Side-chain changes in a minibinder against a MarR family regulator

The target was a DNA-binding transcriptional regulator of the MarR family, with the sequence: MPLDPPAHVRDGYLLLTTAARLVQRRLDDALAPLGLTRAAVIALKAVSPRPLNQEQLAAVVHVQSQTLGRVVARLESGGLVSRKRNPHDRRQFQVEITHAGEAALSAAREAESAAVPADFDGWEILRDQLSHFVNSFQSPRRAGG

The starting design was a 67-residue minibinder: SIPFTPRGLLEIASEFKDKLKDKSLYKELSDTYQKYFLNDDDEEEADKLFDKAMSIGRKIFEDIASQ

Backbone model:
């Protein structure tokens, strides 16, 4: 029972969270000149494959429907999504990405890709070790084989 | 994508939420993520919410590891 893990394990957790914060900040900064927030891009990615009603979209992005509704309203105001009445229940709206929304999402993906330092030659090793670490939460003993 | 952001932690935790002894931990993480999702343009508040999510995520990992 690791109530207080050894210092090198705790330092590893701190390094992981520090790295995640730095990457998230660079991604957010890359989106700002495009007029896009992190939440906007998450919602656009979720609705891009097909129209979803607000409850469905909220479930995909792991937030409550009221929380999502604020983001959708901003996206609609910017012309990046449209709302249309559901033909099977006219009290419900479906959220659909627009051509402008697809263009914004494409620009966001390019900006995010450029924000991460490509010339760090340790990326392959880092990815392998992070994969190994994430997999350690599925220990064979707990998986029960 | 990166498992130690608030979104990444929530995605991982959702796979194990039924196995948690302390069921409130997933709700706490989810509530924290709601605020983080909405406050992505306030760096100071986002940092506080990020840290809170990391703390809850660590408790979730410890809960699962104790089983």
């Amino acid at each position: 029972m690791p109530l207080d893990p050894p210092a090198h394990v705790r330092d590893g957790y701190l390094l992981l969270t520090t790295a995640a914060r730095l990457v998230q900040r660079r991604l957010d900064d890359a989106l700002a000149p495009l007029g896009l927030t992190r939440a906007a891009v998450i919602a656009l990615k979720a609705v891009s494959p097909r129209p979803l009603n607000q409850e469905q979209l909220a479930a995909v992005v792991h937030v409550q429907s009221q929380t999502l509704g604020r983001v959708v309203a901003r996206l609609e105001s910017g012309g990046l999504v449209s709302r249309k009445r559901n033909p099977h229940d006219r009290r419900q709206f479906q959220v659909e990405i627009t051509h402008a929304g697809e263009a914004a999402l494409s620009a966001a993906r390019e900006a995010e890709s450029a924000a991460v330092p490509a010339d760090f030659d340790g990326w392959e090793i880092l990815r392998d070790q992070l994969s190994h670490f994430v997999n350690s939460f599925q220990s064979p003993r707990r998986a029960g084989g | 994508s990166i498992p130690f952001t608030p979104r990444g932690l929530l995605e991982i935790a959702s796979e194990f939420k039924d196995k948690l002894k302390d069921k409130s931990l997933y709700k706490e993480l989810s509530d924290t993520y709601q605020k983080y999702f909405l406050n992505d343009d306030d760096e100071e508040e986002a940092d506080k919410l990020f840290d809170k999510a990391m703390s809850i995520g660590r408790k979730i990992f410890e809960d699962i590891a104790s089983q």

The binder's second helix set Phe37 against a nonpolar target patch formed by Ala39, Ile42, Val63 and Val71. Its third helix faced target Arg21 and Arg25 with acidic side chains, while its opening loop laid Phe4 near target Leu16 and Phe133. All structures and outcomes here were computed rather than measured, reflecting how each variant's predicted interface was rated. Changes always refer to binder residues.

The first candidate, Phe37Trp, enlarged the ring on that nonpolar patch. Predicted binding held, and the starting design remained the best so far. Tryptophan kept the old contacts and added target Val61, Thr67 and Leu68, suggesting room for a larger ring but little reward.

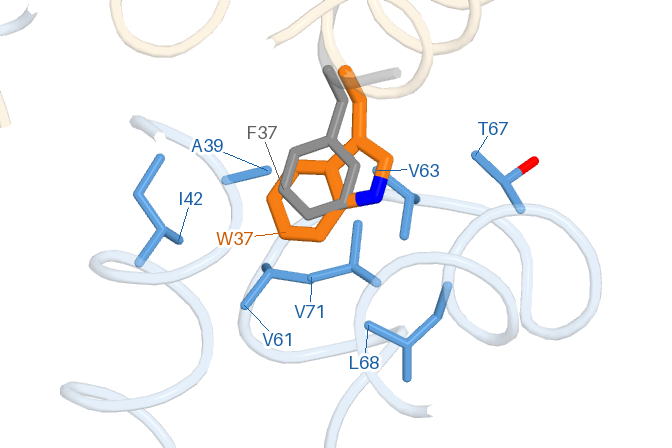
Phe37Trp near target Ala39, Ile42, Val63 and Val71, with the old side chain gray, the new one orange and target residues blue. These views use one predicted model apiece and draw its polar contacts as dashes; some don't hold up in repeat predictions, and the text doesn't count them.

Next came Asp40His, Phe50Glu and Glu62Trp. Asp40 had hydrogen-bonded to target Thr37 and the adjoining backbone, Phe50 had covered target Ala20 and Arg21, and Glu62 had no steady partner. Applied together, the changes disfavored modelled binding. His40 lost the Thr37 bond, Glu50 traded its packing for a salt bridge to Arg21, and Trp62 reached target Asp4 and Pro5. The losses apparently outweighed the gains.

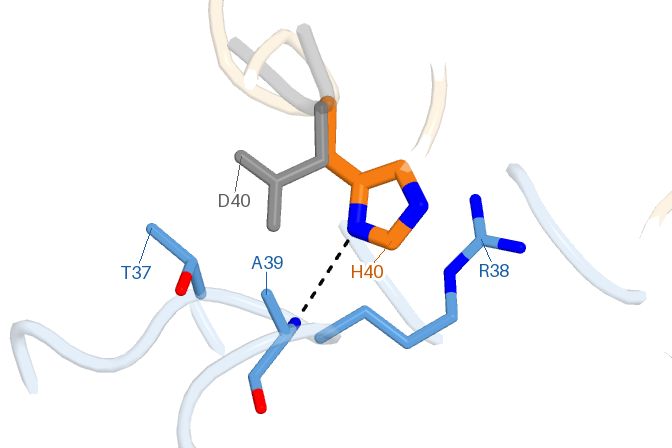
Asp40His beside target Thr37, Arg38 and Ala39.

Phe37Val shrank the residue on the nonpolar patch, while Arg58Glu reversed a charge that only grazed target Arg10. If both were made, binding would be expected to suffer. Val37 retained only target Val63, so it was probably too short to span the patch.

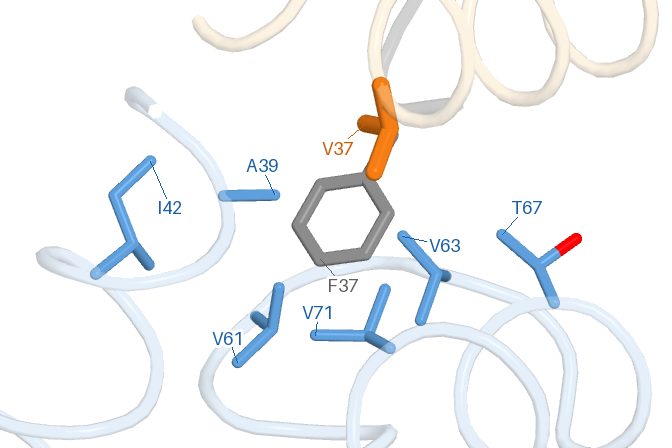
Phe37Val among target Ala39, Ile42, Val63 and Val71.

Phe37Lys replaced the same ring with a flexible, positive side chain. Predicted binding worsened sharply, and the binder could not be placed reliably. Burying a charge among nonpolar groups was the likely cost.

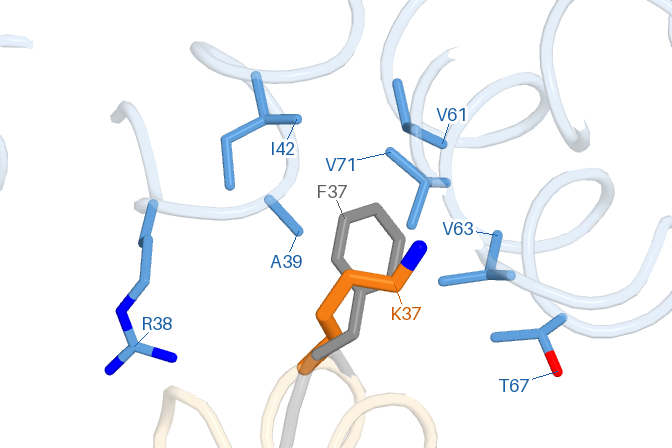
Phe37Lys laid onto the earlier design's pose, near target Arg38, Ile42 and Val63.

Tyr33Ile removed a ring resting on target His62 and Val63. Applied to the best design so far, it disfavored computed binding. Ile33 made no steady contact, and binder Asp40 lost its bond to target Thr37. A side chain branched close to the backbone may have fitted this helical position poorly.

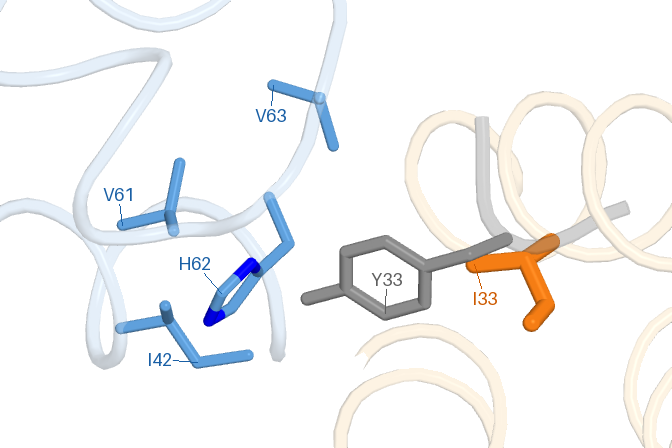
Tyr33Ile beside target Val61, His62 and Val63.

Phe4Gln and Asp40Arg altered the ring on target Leu16, Thr17, Phe133 and Phe137 and the acid beside target Thr37 and Arg38. With both made, binding was predicted to be severely compromised. No dependable pose emerged. Lost nonpolar packing and repulsion from Arg38 were both plausible causes.

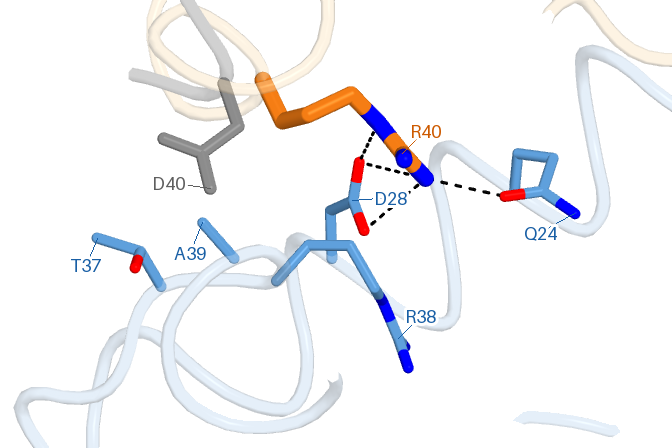
Asp40Arg near target Thr37, Arg38 and Ala39.

Another candidate combined Phe16His, Phe37Ile and Glu62Ile. Phe16 had brushed target Gln138, Phe37 had filled the nonpolar patch, and Glu62 had been free of the target. The modelled consequence was weaker binding. Positions 16 and 62 made no steady contact, and Ile37 missed target Val63 and Val71, again hinting at insufficient reach.

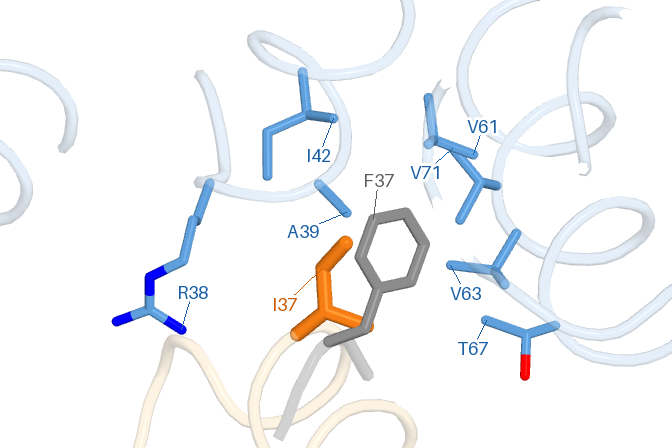
Phe37Ile among target Ala39, Ile42, Val63 and Val71.

Ile2Phe and Phe4Glu changed the opening loop, where Ile2 had touched target Ala20 and Phe4 the surface around target Leu16. The pair was about neutral for predicted binding and was not kept. Phe2 settled near target Leu27 and Val116, while Glu4 formed a salt bridge with target Arg38. The loop seemed to compensate by relocating.

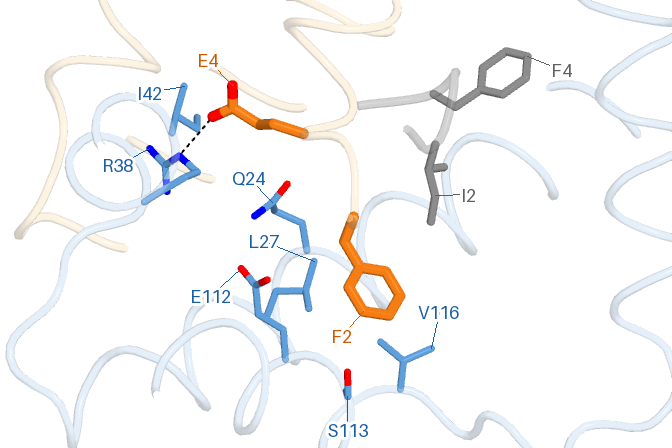
Phe4Glu and Ile2Phe near target Leu27, Arg38 and Val116, with the old binder laid onto the new pose.

Tyr36Asn shortened a residue that lay against target Arg38 and bonded to it through the backbone. If it were made, weaker binding would be expected. Asn36 still hydrogen-bonded to Arg38 but no longer packed against it, suggesting that the ring's broad face mattered.

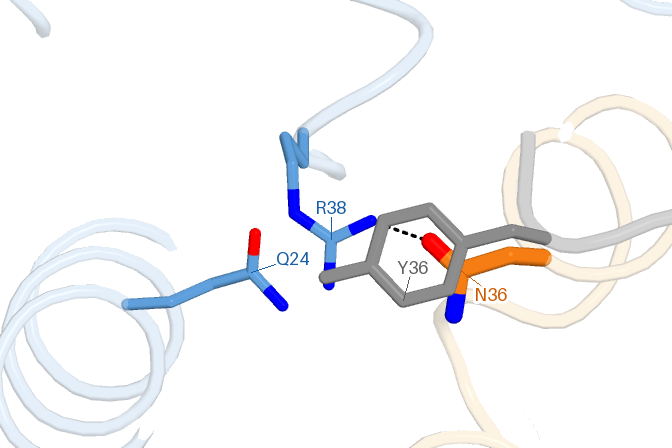
Tyr36Asn beside target Gln24 and Arg38.

Phe37Ile returned with Asp40Tyr, altering both the ring on the nonpolar patch and the acid bonded to target Thr37. Computed binding worsened. Ile37 touched only target Ala39, and Tyr40 leaned on Thr37 without the old hydrogen bonds. Either loss could have been responsible.

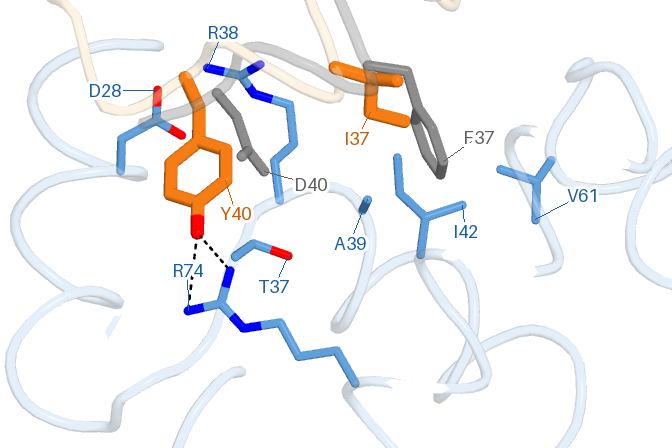
Phe37Ile and Asp40Tyr near target Thr37, Ala39 and Ile42.

Phe16Ala, at the fringe near target Gln138, was paired with Tyr33Ile, at the contact with target His62 and Val63. Together they strongly disfavored predicted binding, leaving no trustworthy pose. Because Tyr33Ile alone had cost less, Phe16Ala seemed to add damage, perhaps by loosening the binder's own fold.

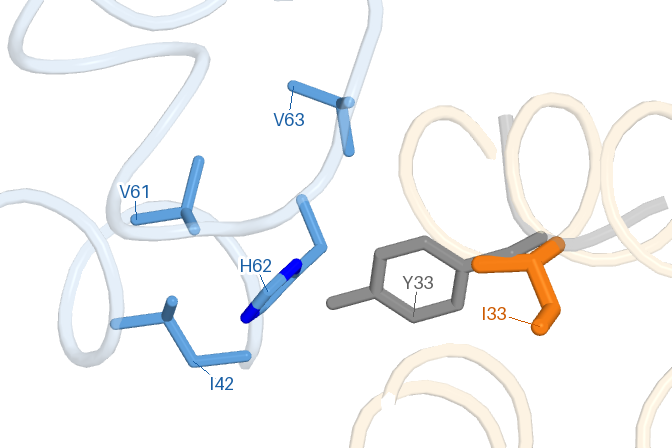
Tyr33Ile near target Ile42, His62 and Val63.

Tyr33Glu put an acid in place of the ring on target His62 and Val63. If made, it would be expected to leave binding largely untouched, so the starting design stood. Glu33 only skimmed those residues, while binder Ile2 and Thr5 gained contacts. Ring loss alone therefore seemed unable to explain the isoleucine result.

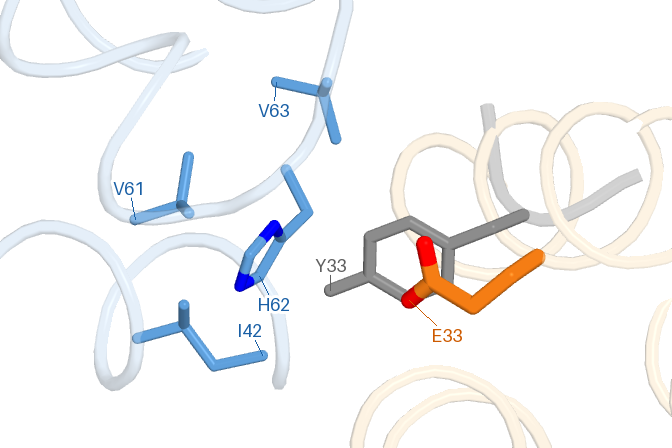
Tyr33Glu beside target Val61, His62 and Val63.

Tyr36Trp enlarged the ring lying against target Arg38. Predicted binding improved, making this the best design so far. Trp36 preserved the packing and backbone bond to Arg38 and also reached target Gln24, as did binder Phe50. The wider ring probably helped by bridging neighboring target surfaces.

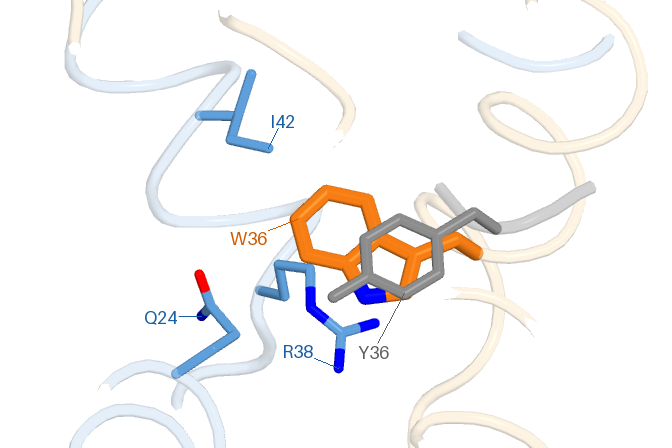
Tyr36Trp among target Gln24, Arg38 and Ile42.

Gln67Trp changed the binder's last residue, which had no regular target partner. Applied to the Trp36 design, it was neutral for modelled binding and was dropped. Trp67 found no partner either, so its bulk presumably went unused.

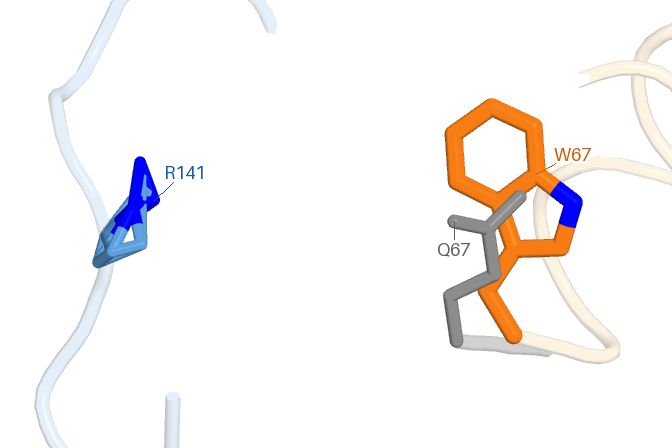
Gln67Trp with target Arg141.

Leu10Met and Phe50Trp followed. Leu10 had touched target His62, and Phe50 target Ala20, Arg21 and Gln24. With both made, binding was predicted to improve, and both were carried forward. The new residues kept the same packing partners. A closer fit from flexible methionine or broader tryptophan was plausible, but neither was tested alone.

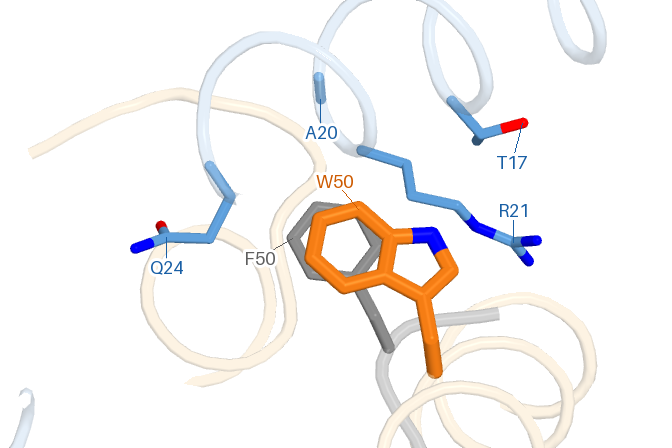
Phe50Trp against target Thr17, Ala20, Arg21 and Gln24.

Ile2Thr and Met10Gln put polar groups where the binder now touched target Leu27 and His62, respectively. Computed binding held, and neither was adopted. Gln10 stayed on His62, Thr2 grazed target Val134, and the loop backbone bonded to target Tyr13 and Thr17. Neither position appeared to require a nonpolar side chain.

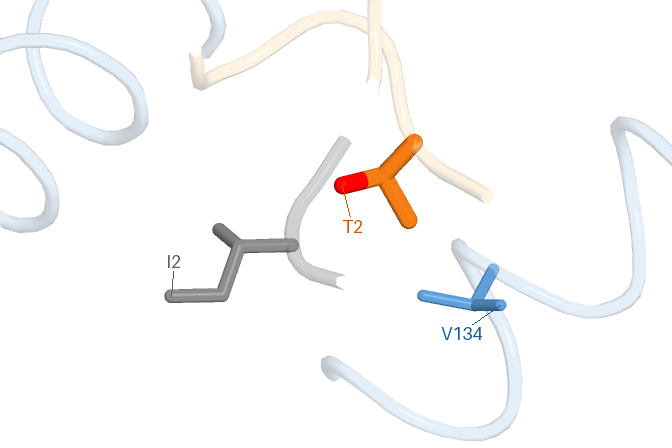
Ile2Thr near target Val134, with the old binder laid onto the new pose.

Ile2Phe, Trp36Tyr and Met54Tyr came together. On the target, Ile2 had contacted Leu27, Trp36 had spanned Gln24 and Arg38, and Met54 had met Tyr13 and Thr17. The set favored predicted binding and became the best design so far. Phe2 had no steady partner, the restored Tyr36 added a hydrogen bond to Arg38, and Tyr54 rested on Thr17. Binder Asp40 and Asp47 gained salt bridges to target Arg74 and Arg21, respectively, so the benefit may have been spread across the interface.

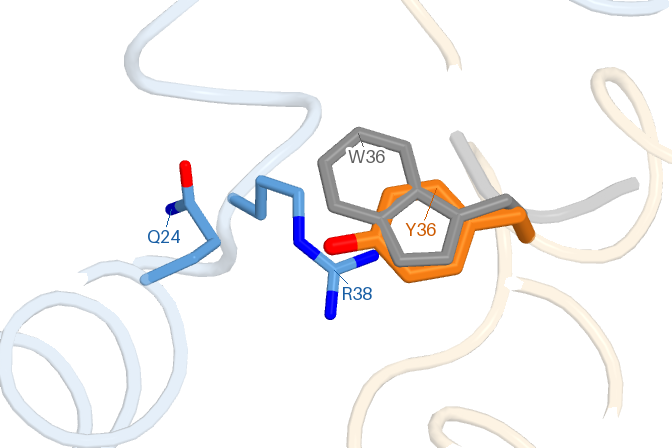
Trp36Tyr beside target Gln24 and Arg38.

Glu43Asp, Trp50Phe and Arg58Glu all lay in the third helix. Glu43 had formed a salt bridge with target Arg25, Trp50 had bonded to target Thr17 while covering Ala20, Arg21 and Gln24, and Arg58 had touched target Met1. If these changes were made, far weaker binding would be expected, and they were discarded. Asp43 lost the bridge and sat near the like charge of target Asp29, Phe50 lost Thr17 and Gln24, and Glu58 disengaged. The shorter acid and the missing ring NH may both have contributed.

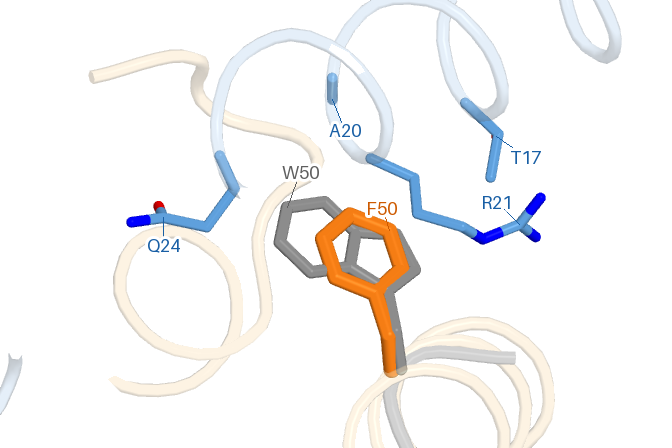
Trp50Phe against target Thr17, Ala20, Arg21 and Gln24.

Glu62Arg reversed the charge of a residue resting on target Leu3. Modelled binding stayed about level, and the change was left out. Arg62 kept the same contact, which probably depended little on charge.

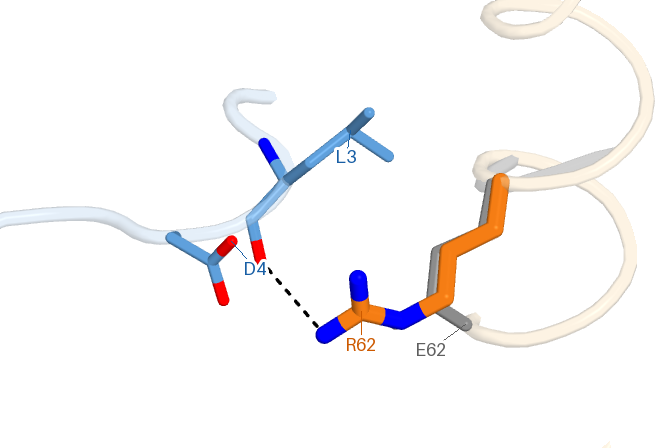
Glu62Arg beside target Leu3 and Asp4.

The best design overall carried Ile2Phe, Leu10Met, Phe50Trp and Met54Tyr, with position 36 back at tyrosine. Its interface was confidently modelled, and its predicted binding was far better than the start's. Its sequence was: SFPFTPRGLMEIASEFKDKLKDKSLYKELSDTYQKYFLNDDDEEEADKLWDKAYSIGRKIFEDIASQ

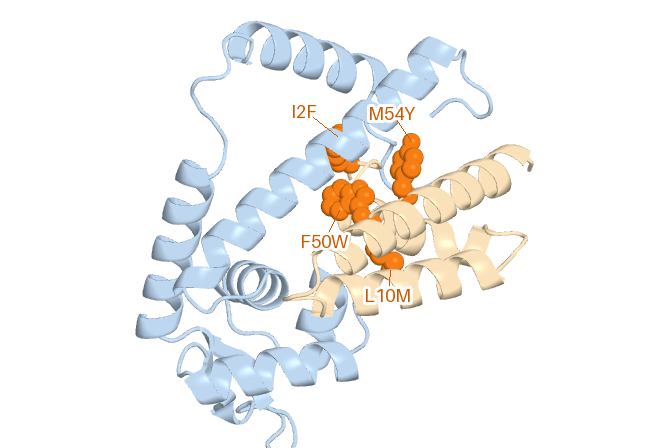
The final complex, with the target pale blue, the binder pale orange and side chains differing from the start as orange spheres.

The predictions favored an aromatic center on the binder: phenylalanine or tryptophan at 37 for the nonpolar patch, and tyrosine or tryptophan at 36 against target Arg38. They also favored designs with Trp50 and Tyr54 near target Thr17, although both arrived alongside other changes. Acids surrounded these rings, with binder Asp40 facing target Arg74, Glu43 facing target Arg25, and Asp47 and Asp51 facing target Arg21. Binder Phe4 covered the surface around target Leu16, though its loop could rearrange, and positions 2, 10, 62 and 67 tolerated variety.

The predictions argued against lysine at 37, asparagine at 36 and isoleucine at 33. On the less direct evidence of combined changes, they also favored avoiding smaller branched residues at 37 and preserving the binder's Phe16, Asp40, Glu43 and large ring at 50.